# A nanobody against an acidic patch of a probable phosphoglycerate mutase

The surface our nanobody covers is a stretch of helix rich in aspartates, next to a small hydrophobic patch where that helix meets a strand and a loop. It belongs to our target, a probable phosphoglycerate mutase from Actinomycetes.

Here is the target: MELVLVRHAEAARDAAGSEQADPRLSEAGVAQAERVAYYLAVEEFDAIYSSPLRRAMQTAVHIGESLGLSVVEVDGLAEFDREAPEYLHFDDLRTAGDPRYFACLAGDLSAWGTDIETFRARFMAAIDDIIDLHRAGKVVVVTHGGVLNGYLGGLIGAGQFFFHRPDNTGISRVVIESGHPRLVTLNECSHLRTVSAT

And here is the starting nanobody: QVQLVETGGGLVQAGGSLRLSCATSGFTYENPRMGWYRQAPGKERELVASILTNGYTKYADSVKGRFTISRDNAKNTISLEMNSLKPDDTAVYYCNIRKVLGRPEENWGQGTQVTVSS

Every structure and binding effect we discuss is computed, and none is measured. Residues are numbered sequentially along each chain, without an antibody numbering scheme.

At the start, the binder's R33, in CDR1, forms salt bridges with target D129 and D132. CDR2 gathers around D132, while CDR3 reaches from D129 to the target's hydrophobic Y49, V74 and L133. Each candidate carries replacements in the best binder so far, which we call the parent sequence, and is compared with it.

## 1. G102I

We begin in CDR3 with G102I, and predicted binding is greatly reduced. The glycine only grazes target D75, and isoleucine merely brushes E73 and D75. These contacts hardly explain the drop, though a branched side chain may restrict a loop shape that glycine allows.

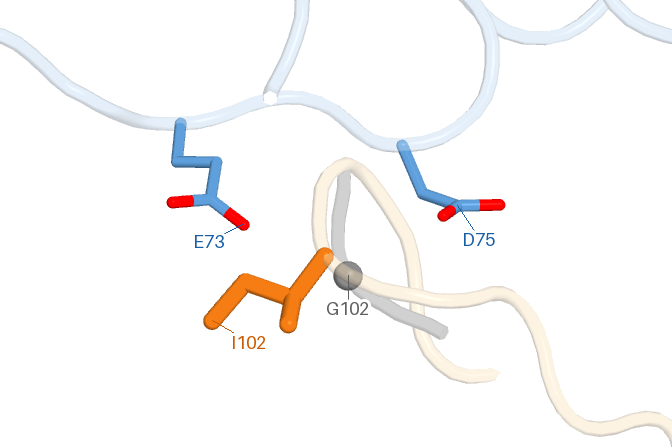
G102I beside target E73 and D75, with the old residue in gray, the new one in orange and the target's residues in blue. Here and below, any dashes link polar atoms that lie close in one sampled model; only those that persist from model to model count as bonds in the text.

## 2. K58H

With K58H, in CDR2, the modelled interaction gets much weaker. Lysine lies against target D132 and forms a salt bridge with it, whereas the histidine candidate cannot be placed reliably. Histidine is shorter and mostly neutral, so it probably cannot sustain that charge pairing.

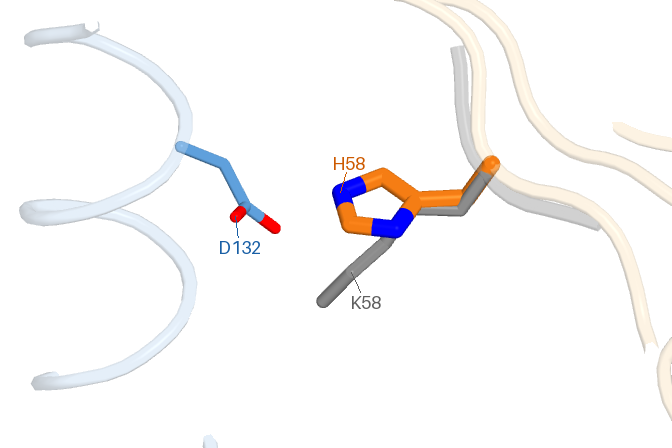
K58H laid onto the parent's pose, with target D132.

## 3. L52E

The CDR2 replacement L52E is far inferior by the score. Leucine rests against target D132, and with glutamate there is no dependable model of the complex. A likely reason is repulsion between the new carboxylate and the acidic helix.

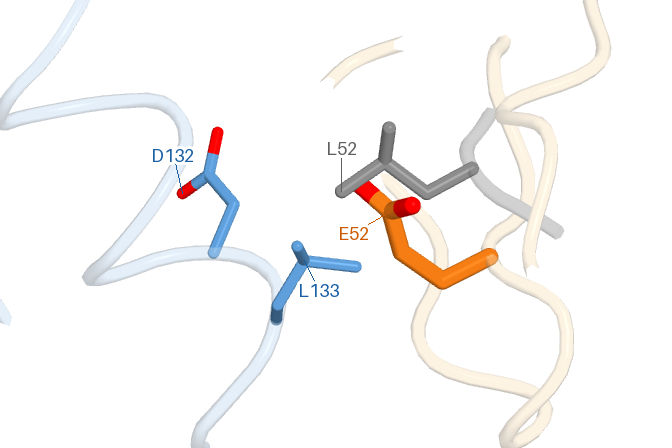
L52E with target D132 and L133.

## 4. Y56L+L101F

Y56L+L101F changes CDR2 and CDR3 together, and predicted binding is reduced. Leucine at 56 keeps the tyrosine's contacts with target D132 and R135. Phenylalanine at 101 retains the packing against Y49, V74 and L133 and the backbone hydrogen bond with D75, and also reaches D129 and I130. Binder R103 even gains a salt bridge with target E83. The added contacts do not account for the decline, and we cannot tell which replacement causes it.

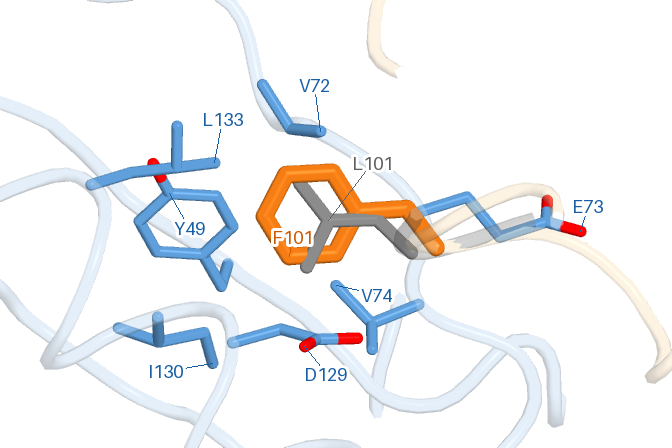
L101F among target Y49, V74, D129, I130 and L133.

## 5. N54Y

Next is N54Y, in CDR2, which makes the modelled interaction much weaker. Asparagine forms a hydrogen bond to the backbone of target D132, while the tyrosine candidate has no trustworthy placement. Presumably a small amide can approach that backbone in a way a bulky ring cannot.

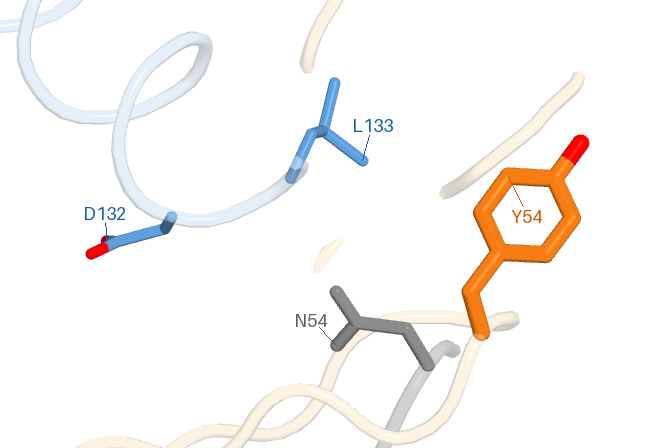
N54Y with target D132 and L133.

## 6. R98M

For R98M, in CDR3, predicted binding is sharply reduced. Arginine forms a salt bridge with target D129. Methionine keeps a long side chain but has no charge, and the binder's position becomes uncertain. This suggests that the charge is what matters here.

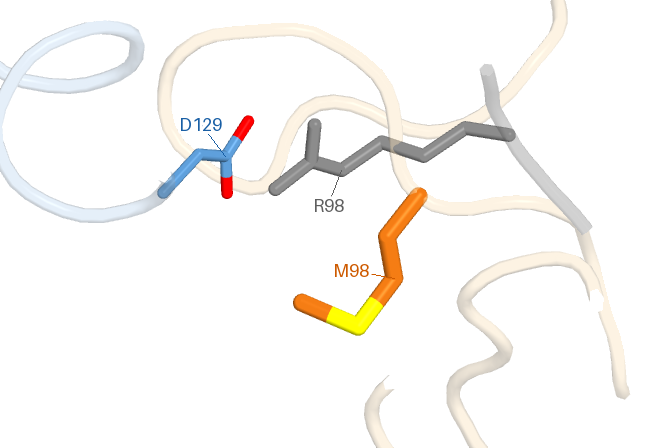
R98M overlaid on the parent's pose, with target D129.

## 7. K58R+V100I

The pair K58R+V100I is superior by the score. In CDR2, lysine reaches only target D132, but arginine lies against both D128 and D132 and forms salt bridges with them. In CDR3, isoleucine keeps the valine's contact with target D129 and adds L133.

Arginine's broad charged group can span aspartates a helical turn apart, and isoleucine offers a little more hydrophobic surface. Either could contribute, and we cannot divide the credit. Both are carried forward in the new parent sequence.

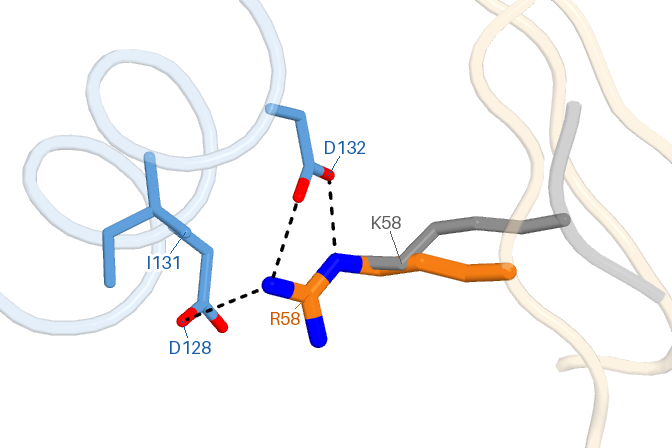
K58R with target D128, I131 and D132.

## 8. R58H

With R58H, the modelled interaction gets weaker. Histidine still touches target D128 and D132, but a hydrogen bond to D132 takes the place of the salt bridges. As with K58H, the loss of positive charge is a plausible cause.

Other contacts shift too. Binder N54 loses its hydrogen bond, L52 loses a contact with target L133, and binder E44 approaches the like-charged target D115. New hydrogen bonds, from binder Y56 to target R135 and from the L101 backbone to target D129, apparently do not compensate.

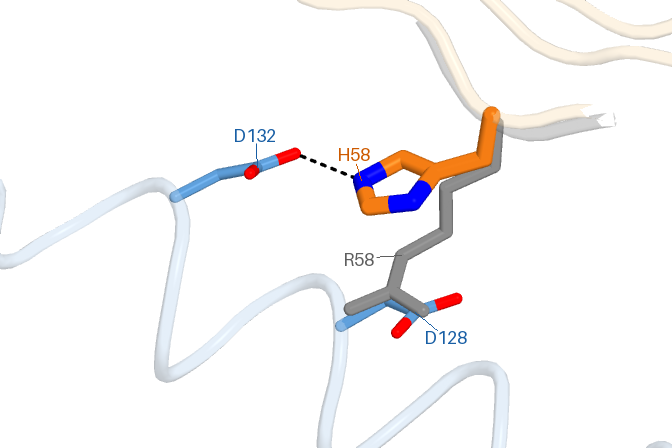
R58H with target D128 and D132, the parent laid onto the new pose.

## 9. L52Y+R58L

Now we take L52Y+R58L, both in CDR2, and predicted binding is greatly reduced. In the parent sequence, L52 sits against target D132 and L133, and R58 pairs with D128 and D132. The candidate yields no reliable arrangement to inspect. Added bulk at 52, lost charge at 58, or both could be responsible.

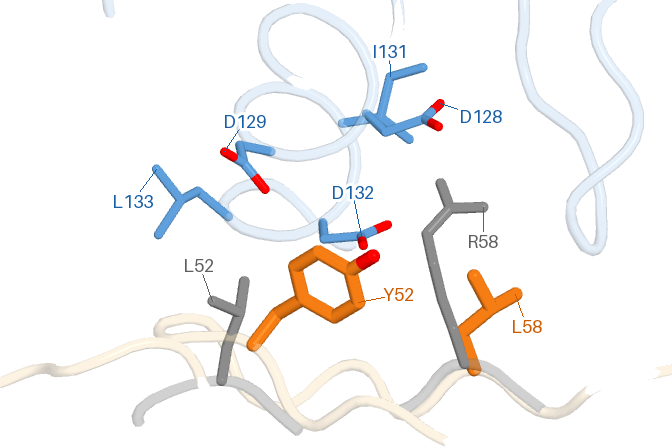
L52Y+R58L laid onto the parent's pose, with target D128, D129, I131, D132 and L133.

## 10. Y56R

Staying in CDR2, we come to Y56R, and predicted binding is improved. Like tyrosine, arginine lies against target D132 and R135. It gains no salt bridge and brings a positive charge close to R135, so the direct contacts do not explain the result. Perhaps attraction to the wider acidic surface outweighs the local repulsion. Y56R joins K58R and V100I in the parent sequence.

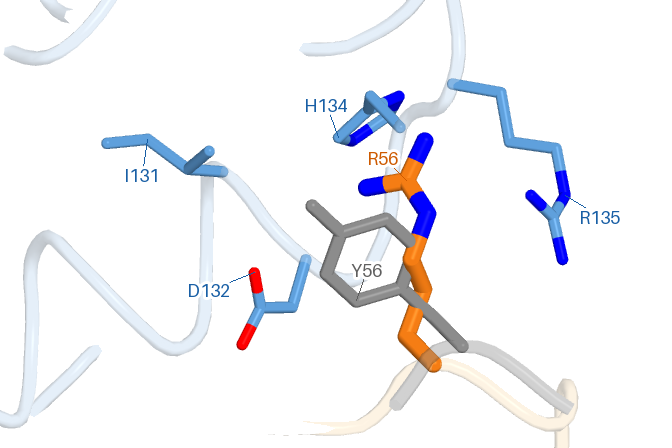
Y56R with target I131, D132, H134 and R135.

## 11. G102R+E105K

The CDR3 candidate G102R+E105K is inferior by the score. In the current parent sequence, G102 makes a backbone-to-backbone hydrogen bond with target E73. Arginine loses that bond and only skims D129, while position 105 has no lasting target contact before or after. Binder L101 also shifts from target V72 to V74. We cannot separate the replacements, but extra positive charge evidently does not help everywhere.

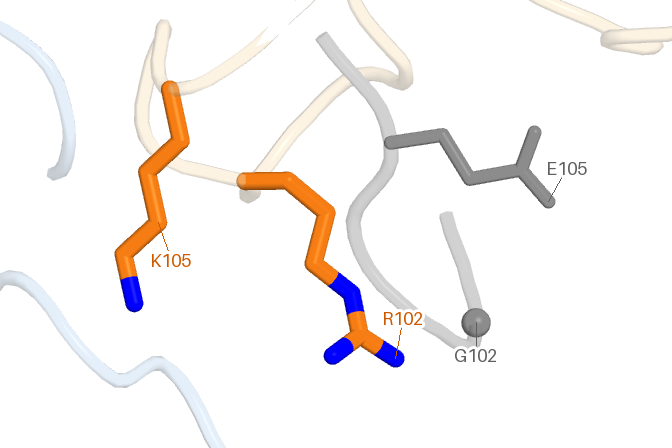
G102R+E105K, with the parent laid onto the new pose and no target residue near enough to draw.

## 12. R56K+R58Y

Under R56K+R58Y, the modelled interaction gets far weaker. The parent's R56 contacts target D132 and R135, and its R58 bridges D128 and D132, but where the new side chains sit is uncertain. Lysine preserves the charge at 56, whereas tyrosine removes it at 58. The histidine candidates make position 58 the likelier cause, although this pair does not isolate it.

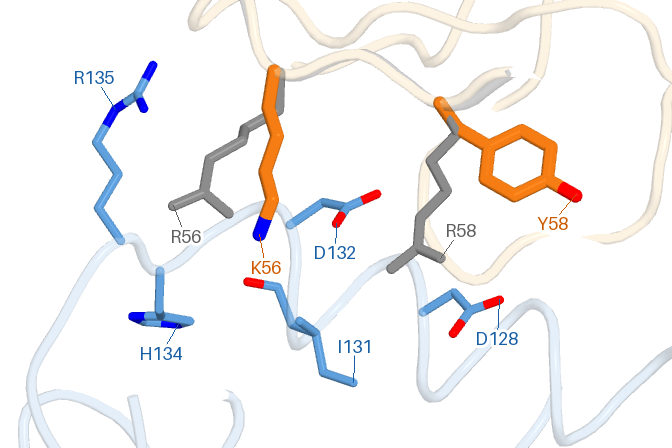
R56K+R58Y overlaid on the parent's pose, with target D128, D132 and R135.

## 13. G102N

G102N, on its own, leaves predicted binding greatly reduced. The backbone hydrogen bond with target E73 disappears, and asparagine finds no stable partner. Binder P104 loses its contact with target D75, while L101 leaves target V72 for V74 and D129, forming a backbone hydrogen bond to the latter. Together with G102I, this suggests that the loop depends on glycine's small size or backbone freedom.

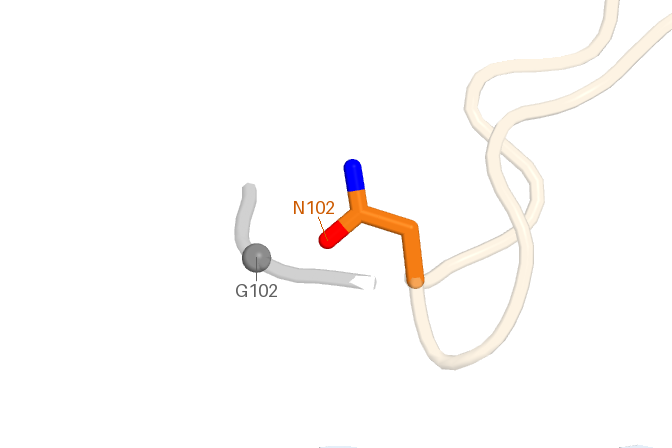
G102N, with the parent laid onto the new pose and no target residue close enough to show.

## 14. L101Y+G102N

By the score, L101Y+G102N is far inferior. Tyrosine keeps the leucine's contacts with target Y49 and L133, trades V72 for V74, and adds D129 and I130, with a backbone hydrogen bond to D129. Asparagine at 102 again loses the bond with target E73, and only brushes D75, A125 and D129. Binder P104 also comes away from D75. G102N is already very costly alone, so we can say only that tyrosine does not rescue it.

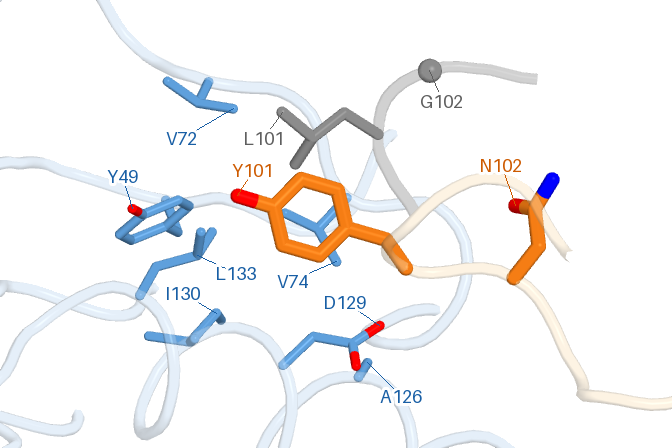
L101Y+G102N with target Y49, V72, V74, D129, I130 and L133, the parent laid onto the new pose.

## 15. R98T+L101S

With R98T+L101S, in CDR3, the modelled interaction gets much weaker. The parent's R98 pairs with target D129, and its L101 nestles against Y49, V72 and L133. The candidate has no convincing bound position. Short polar side chains probably supply neither the salt bridge nor the hydrophobic packing, though their separate costs are unknown.

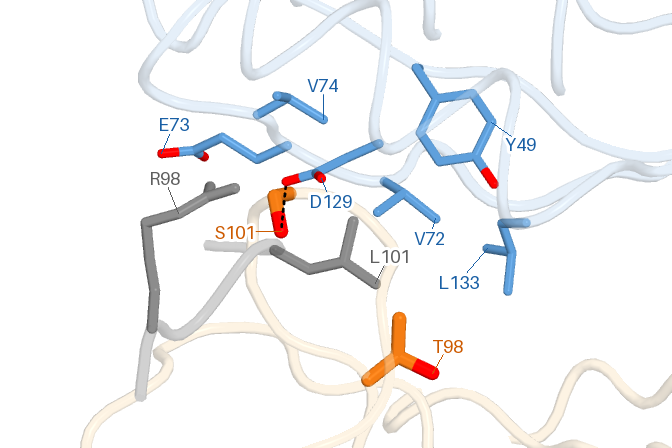
R98T+L101S with target Y49, V72, V74, D129 and L133.

## What this target wants from a binder

The best design overall is candidate 10, which carries Y56R+K58R+V100I. Its predicted binding is greatly improved over the start, and its interface is modelled with moderate confidence.

Here is its sequence: QVQLVETGGGLVQAGGSLRLSCATSGFTYENPRMGWYRQAPGKERELVASILTNGRTRYADSVKGRFTISRDNAKNTISLEMNSLKPDDTAVYYCNIRKILGRPEENWGQGTQVTVSS

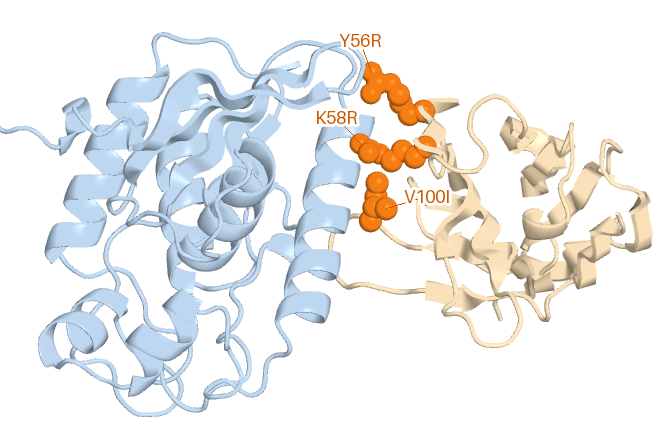
The whole final complex, with the target in pale blue, the binder in pale orange and the side chains changed by Y56R+K58R+V100I as orange spheres.

The predictions favor positive side chains facing the acidic helix: binder R58 against target D128 and D132, and R98 against D129. R33 also pairs with D129 and D132, though no candidate tests it. Arginine is preferred to tyrosine at 56, for less certain reasons. Close to target D132, the models favor an uncharged leucine at 52 and a small, hydrogen-bonding asparagine at 54.

At the hydrophobic patch, the favored design uses aliphatic side chains, with I100 reaching target L133 and L101 resting on Y49, V72 and L133. Glycine at 102 bonds to the backbone of target E73, and P104 lies against D75.

The predictions argue against removing the charge at binder positions 58 or 98, placing an acid at 52 or a large ring at 54, and replacing G102. Aromatic or small polar residues at 101 appear only in inferior pairs, so leucine remains the best-supported choice there.